The target was an archaeal diphthine–ammonia ligase, or possibly one domain of it. Its site was a largely helical surface, bordered by a loop, where hydrophobic side chains lay among polar and charged ones.

Target sequence: MQLSVSSLKAVVLFSGGKDSSLALLWAINRRLKIEALVSIIPYREDSYMFHVPNVKLTELQAKAARLPYISFPSYGLKEEEVLELEKLLEKIDVDVVVSGVISSVYQKNRISEVCAKLGLESLTPLWHANETLLLLNLVNSGFDVKFSGVYALGFTRNWLGRKLDHSVIADLILLKKRYGISIAGEGGEYETVVLDAPFFKSRIVIIESETCWDGSRGQFLIKKAELMEKRSVEK

Starting binder, a 71-residue miniprotein: MKTKLEKLKERIERDIKEFNGPEAKKLSKEILKILGSSKSEEEIEEKLIKLLKYFPRELGEIFRKIFFEPD

This is the structural model for those sequences.
């Protein structure tokens, strides 16, 4: 029997969008032991007055990946979110926290502060990645990513529910040239939901959905979704 | 002794050898020109993105492999 070195134990901060999901794939490829996916659930997600697209899908995504899942509520106050994250991380025996931050110094610093306080390492594999190359990586890694919300000038209703592919990347490049948007949506231009990934054991199939559009912004709301067995030969 | 830029160039040069098909030689030639004329990782990335409209699949594979490859 060979002596083995234990893998570093990790939590992945998981929103269910493209960035956190790519960071999760990175952590898996680095052979980190994923102790939990951690999601922040807005308190009023189910309120008819507030729409937060596809947040409840994070539990289904964790189930699709067969990874442990932990969530905690958010009441919209960022200082409370940091404190709740800290409390959670004190209870989990982990070495590192992985997140999908790309360019937000504010978000990166808040995560780093919690990690430093607790003696944990903060890993940000997407930090300052080229945004176009990040999207190419998602497509070529076999992610099924859909646009769940669009909020910036230049986007139209037809973007809602659209699957990320090479033609979408080309369209985003044009939108950047015309309107100065962030290709990765770092300015809040859009949100995404991941329905399949190379580490999913099952894929997510949308059963019922609704598109909401107010003339300038919109959301693709997944009302009902199910896990479905992946076929052994898909192209 | 190798710099990050030199390591990146070597990784890309290795990866383009995996390309095949009638357009592989043309793409490899364009990529080698970009590597030879570029003085930074950012410059390589910017120039390679200009090839995206012609070779999106091949470029995506290069950058996927780089992203996941340990240093």

All structures were computed, and every change in binding described here was a model's judgment of the predicted interface, not a measurement.

The starting binder met the target through its third and fourth helices. From helix 3, E45 and I49 rested against the target's L133, and L52 against L136. From helix 4, F63 also touched L133, while F67 and F68 lay around the target's W26. Each mutant was made from the best design so far, the incumbent, and compared with it.

The first substitution, E45D, was predicted to destabilize the complex severely. Glutamate in helix 3 had leaned on the target's L133, but with aspartate the model found no reliable binding arrangement. Aspartate keeps the charge while losing a methylene group, so it probably offered the leucine too little nonpolar surface.

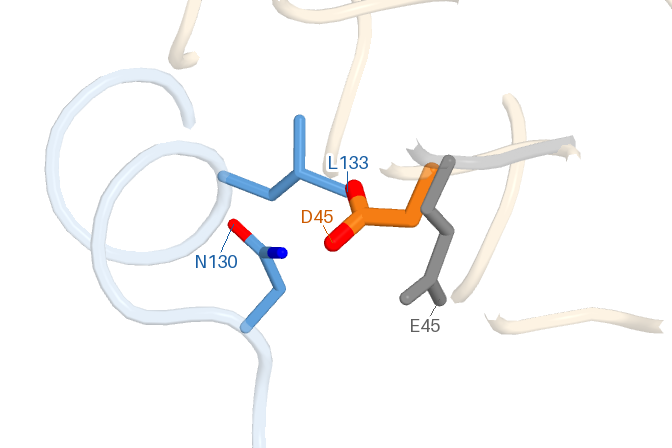
E45D is laid onto the earlier design's pose near target N130 and L133, with the old side chain gray, the new one orange and target residues blue, as in all close-ups. In every panel, a dashed line is a polar contact in that particular model; the text counts only contacts that most of the models share.

E69G, in the binder's C-terminal loop, also scored far below the incumbent. The glutamate had only grazed the target's R30, yet the mutant could not be placed with confidence. So faint a contact hardly explained the result; glycine may have loosened the backbone just beyond helix 4.

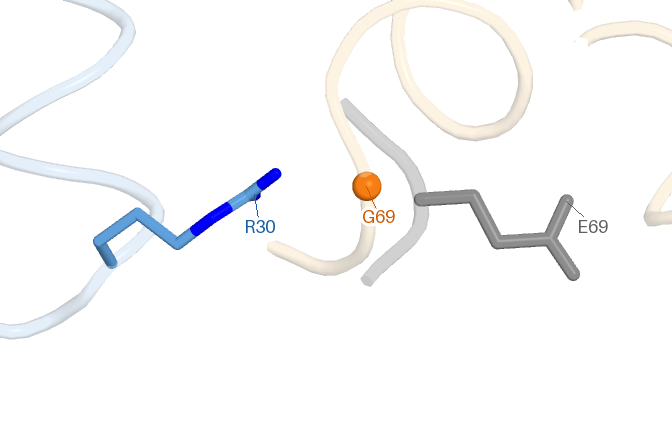
E69G is shown beside target R30.

With R64S, the binder was much less likely to bind, by the model. The arginine had extended from helix 4 to lie against the target's N137 and S141, and no dependable pose remained without it. Serine has a short reach and favors helices less, and either property could have mattered.

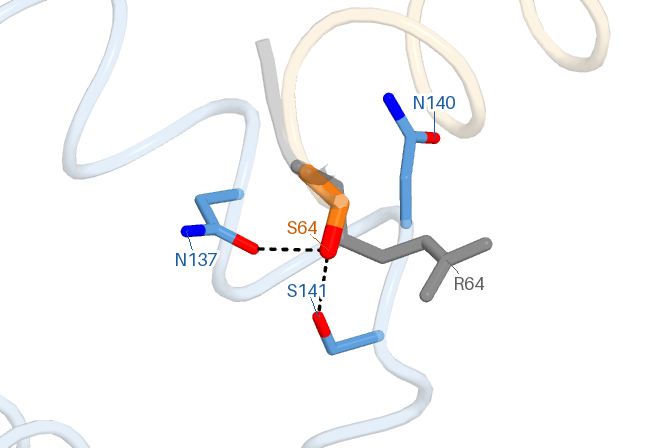
R64S is shown with target N137, N140 and S141.

E45F was predicted to improve binding. Whereas glutamate had touched only L133, the phenyl ring spread across the target's N130, T132, L133 and L136, suggesting that this partly hydrophobic patch suited a broad nonpolar side chain. The binder also shifted on the target. Its E41 gained a hydrogen bond to N130, E42 formed a salt bridge with K176, and E46 settled against I173. In exchange, I49 left T132, L52 left L136 and P56 left H166. The benefit may therefore have come from the new pose as well as the ring itself. This mutant became the incumbent.

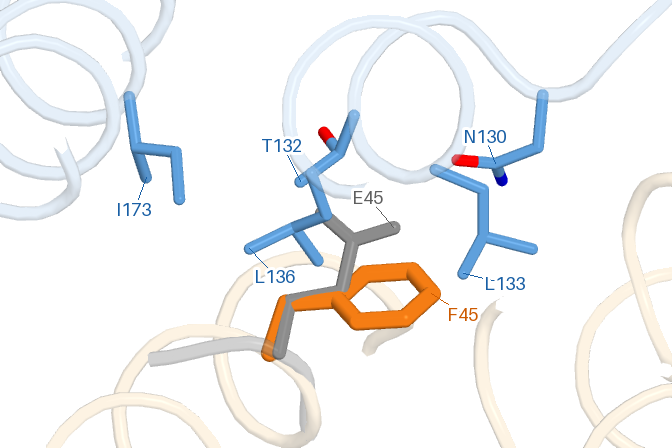
E45F is shown with target N130, T132, L133, L136 and I173, with the old binder laid onto the new pose.

The mutant F67Y was predicted to bind far worse. In the incumbent, this helix 4 phenylalanine sat among the target's L22, L126, A129, L133, L134 and N137, whereas the tyrosine mutant yielded no trustworthy complex. Tyrosine adds only a hydroxyl, but in a leucine-rich pocket that group may have lacked both room and a hydrogen-bonding partner.

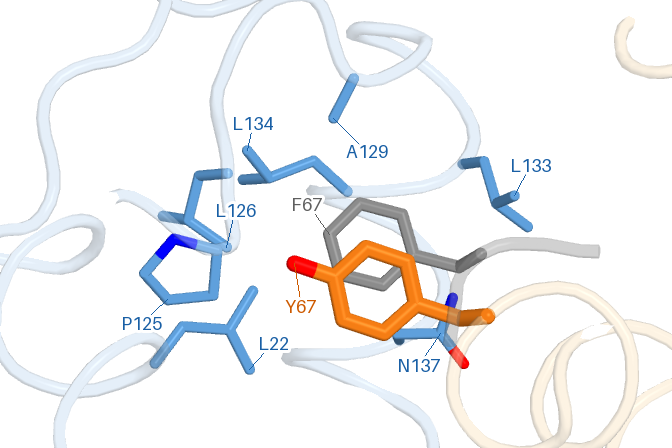
F67Y is shown among target L22, P125, L126, A129, L133, L134 and N137.

At the same position, F67M left predicted binding about unchanged. Methionine retained A129, L133, L134 and N137 but did not reach L22 or L126, and the binder's neighboring F68 took up contact with L22. The pocket apparently accepted a flexible hydrophobic chain in place of a ring. With no clear gain, F67 was kept.

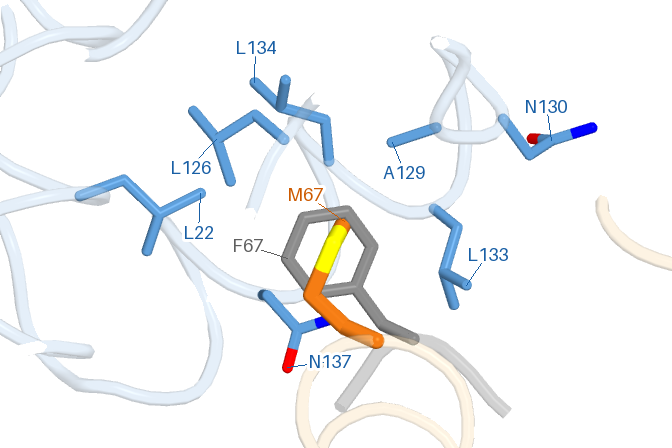
F67M is shown among target L22, L126, A129, N130, L133, L134 and N137.

One helical turn earlier, F63M was predicted to impair binding. Like phenylalanine, methionine lay against the target's L133 and L136, and the backbone still hydrogen-bonded to N137. The differences appeared nearby: the binder's F68 gained L25 and N29, while F67 lost A129 and L134. The ring at position 63 may have helped to seat helix 4 so that F67 fitted its pocket.

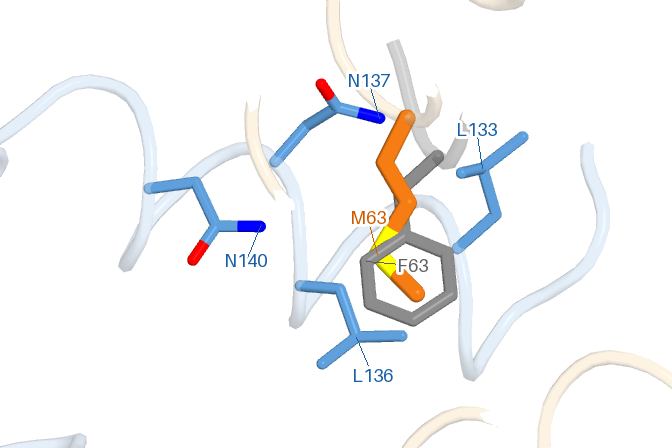
F63M is shown with target L133, L136, N137 and N140.

E46H scored about level with the incumbent. The helix 3 glutamate had rested on the target's I173 and formed a salt bridge with K177. Histidine gave up that bridge, kept I173 and added A170. Either the extra packing offset the lost charge pair, or the bridge had contributed little. E46 stayed.

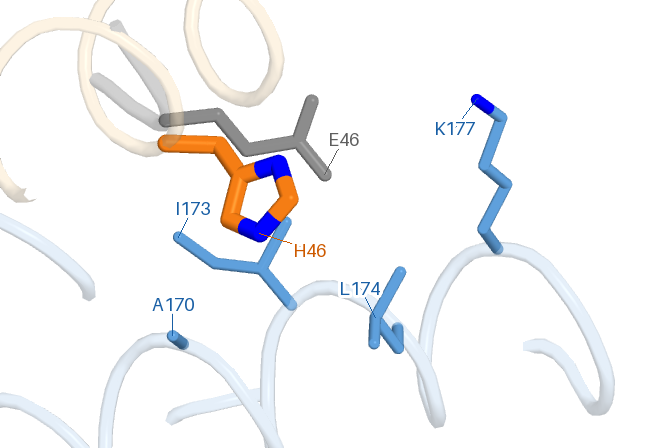
E46H is shown with target A170, I173, L174 and K177.

Made together, L52E and R64F were predicted to stabilize the complex greatly. In helix 3, L52 had simply touched the target's H166; glutamate preserved that contact and added hydrogen bonds to both H166 and N140, a good chemical match for these polar side chains. In helix 4, R64 had made a backbone hydrogen bond to N137, whereas phenylalanine only brushed N29 and N137.

Elsewhere, the binder's K4 gained a hydrogen bond to the backbone of H128, F67 reached W26 and F68 reached L25. Meanwhile E41 lost its bond to N130, and F67 moved off A129 and L133. The hydrogen bonds from E52 offered a plausible explanation, but neither substitution was tested alone, so the gain belonged to the pair. Both were carried forward in the new incumbent.

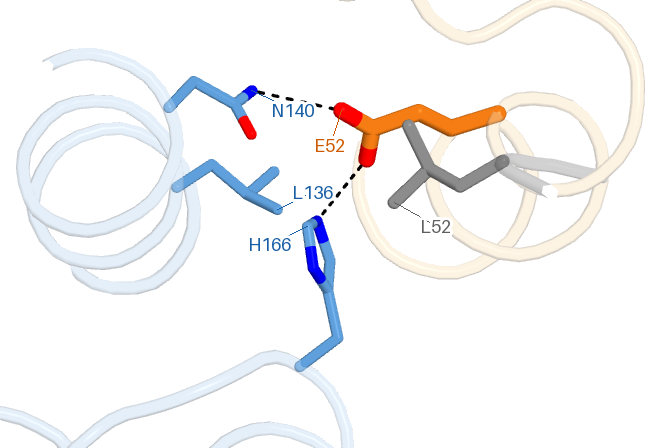
L52E is shown with target L136, N140 and H166.

P70L, in the terminal loop, scored far below this new incumbent. Proline and leucine both lay against the target's R30, and the binder's F67 even gained a contact with N137. The contacts thus did not account for the loss. Proline restricts the backbone, and that rigidity may have been what leucine could not supply.

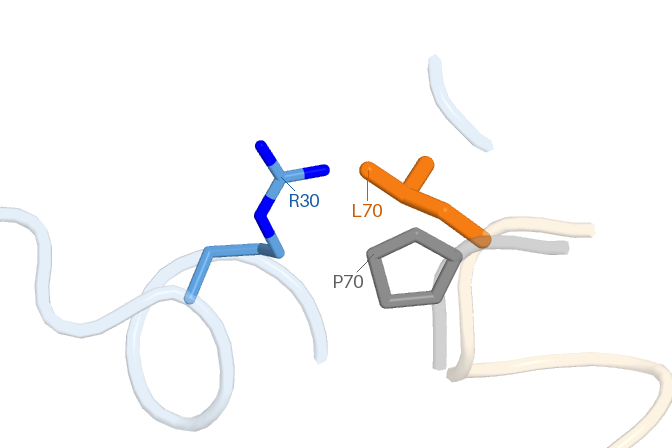
P70L is shown beside target R30.

The double substitution E46F and P70F was predicted to impair binding severely. It removed the glutamate that touched the target's I173 and paired with K177, along with the proline next to R30, and the model could no longer settle on a pose. Since histidine had been tolerated at position 46 and leucine had not at position 70, loss of the proline was the likelier cause, although a contribution from F46 could not be excluded.

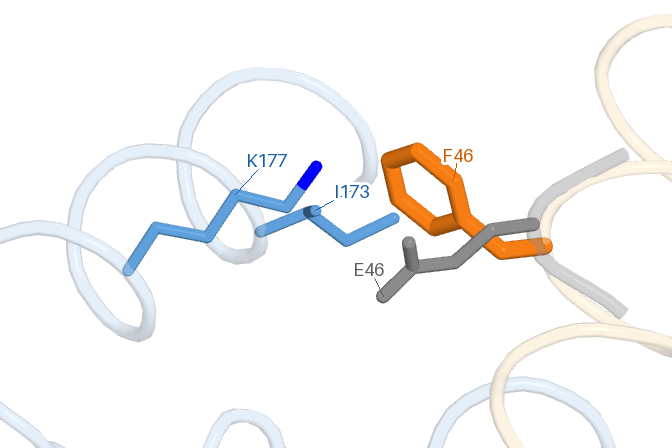
E46F is laid onto the earlier design's pose near target I173 and K177.

By the model, F68V made binding much less likely. At the end of helix 4, phenylalanine had covered the target's L25, W26, N29 and N137. Valine lost all of this packing and kept only the backbone hydrogen bond to R30, and the binder's P70 also came away from R30. New contacts from F64 to N29 and N137, and from F67 to N137, did not compensate. Valine was presumably too small to span this surface.

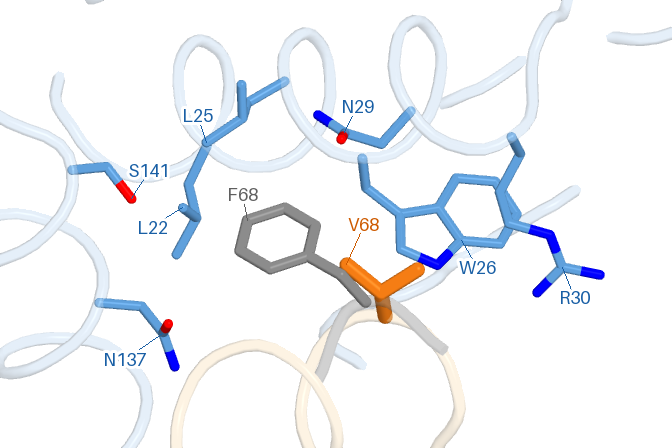
F68V is shown with target L22, L25, W26, N29, R30, N137 and S141.

The mutant I49F was predicted to bind better. Isoleucine in helix 3 had touched only the target's L136. Phenylalanine kept that contact and extended to H166, I169, A170 and I173, bridging neighboring target helices. The larger ring probably covered hydrophobic surface that isoleucine could not reach. The binder's E46 also gained a salt bridge with K176, while E52 stopped packing against H166 but remained hydrogen-bonded to it. This design became the incumbent.

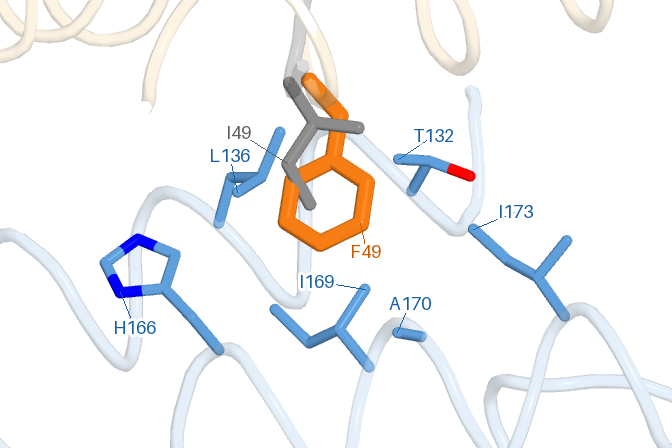
I49F is shown with target T132, L136, H166, I169, A170 and I173.

F63I was predicted to destabilize the complex markedly. Isoleucine preserved the contacts with the target's L133 and L136 and the backbone hydrogen bond to N137, and it even added packing against N137. However, the binder's F67 lost P125 and L134. As with methionine, removing the ring at position 63 disturbed the residue a turn away, which supported the idea that F63 helped position it. Branching close to the backbone may have made isoleucine an especially awkward fit in the helix.

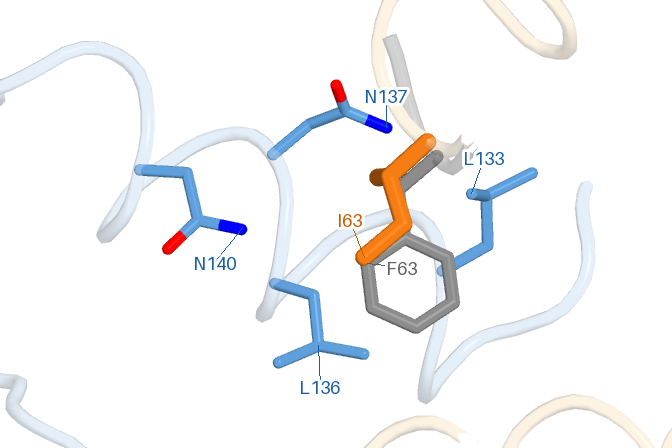
F63I is shown with target L133, L136, N137 and N140.

The combination of F45I and F67L scored below the incumbent. Isoleucine at position 45 touched the same target residues as phenylalanine had: N130, T132 and L133. Leucine at position 67 kept L22, L126 and L134 but exchanged W26 and P125 for L133 and N137. In addition, the binder's E46 lost its salt bridge with K176, and F68 gained L22 while leaving N29 and N137. This mutant by itself could not show which substitution was responsible.

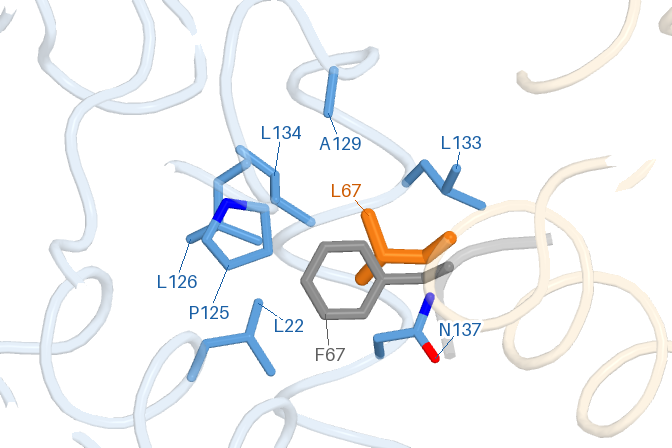
F67L, from the double mutant, is shown among target L22, P125, L126, A129, L133, L134 and N137.

F67L alone made little difference to predicted binding. Leucine held on to the target's L22 and L134, gave up W26, P125 and L126, and picked up L133 and N137. The binder's F68 again filled in at L22, leaving N29, and E42 gained a hydrogen bond to N130. Like methionine, leucine seemed to meet the pocket's need for a nonpolar occupant. The preceding loss therefore pointed to F45I, at least in that combination, perhaps because isoleucine covered the same patch less fully than a ring. The incumbent was retained.

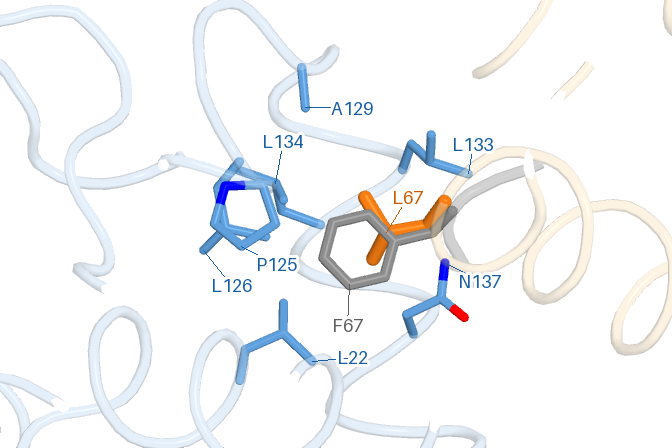
F67L, as a single substitution, is shown among target L22, P125, L126, A129, L133, L134 and N137.

In helix 1, K4R was predicted to bind about as well as the incumbent. Arginine preserved lysine's hydrogen bond to the backbone of the target's H128 and also lay against that residue. Either long, basic side chain could evidently serve as the donor, and K4 remained.

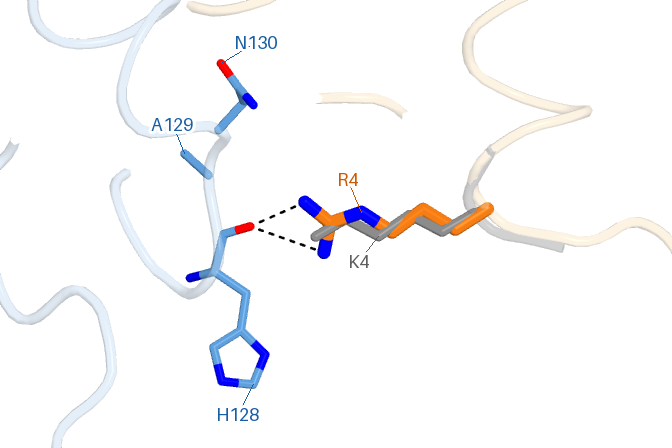
K4R is shown with target H128, A129 and N130.

Combining K4R with F67L likewise left the predicted stability of the complex essentially unchanged. Arginine again bonded to and rested on the target's H128, and leucine again traded W26, P125 and L126 for L133 and N137. The binder's F68 lost its backbone hydrogen bond to R30 without an evident net cost. Substitutions that had been neutral separately stayed neutral together, and neither was adopted.

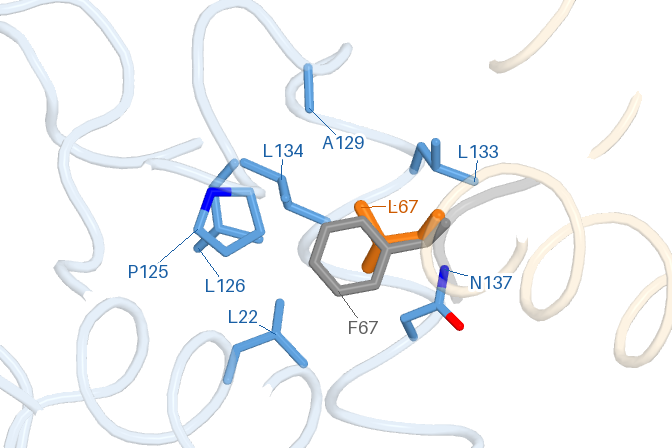
F67L, from the mutant that also carried K4R, is shown among target L22, P125, L126, A129, L133, L134 and N137.

The best design overall thus carried E45F, I49F, L52E and R64F. It was predicted to bind far better than the starting binder, and its interface was modelled with confidence.

Final sequence: MKTKLEKLKERIERDIKEFNGPEAKKLSKEILKILGSSKSEEEIFEKLFKLEKYFPRELGEIFFKIFFEPD

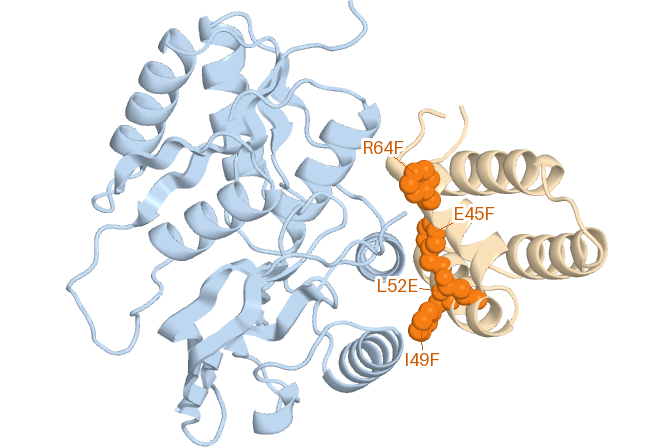
The whole final complex is shown with the target pale blue, the binder pale orange and the side chains that differ from the start as orange spheres.

For this target, the predictions favored broad hydrophobic side chains on both contacting helices. On helix 3, phenylalanine was preferred at position 45, over the target's T132 and L133, and at position 49, between L136 and the helix bearing I169 and I173. On helix 4, they favored rings at position 63, against L133 and L136, and at position 68, against L25 and W26. Position 67 needed a sizeable nonpolar side chain for the pocket around L22 and L134, with phenylalanine, methionine and leucine all acceptable.

Around this core, the favored design placed E52 toward the target's N140 and H166, a choice supported only in company with F64. Its E42 and E46 faced K176 and K177, although histidine could replace E46, and either lysine or arginine at position 4 could reach the backbone of H128. The predictions argued against short polar residues at positions 45 and 64, a hydroxyl on the ring at 67, smaller aliphatic replacements at 45, 63 and 68, and glycine at 69 or the loss of proline at 70 in the loop beside the target's R30.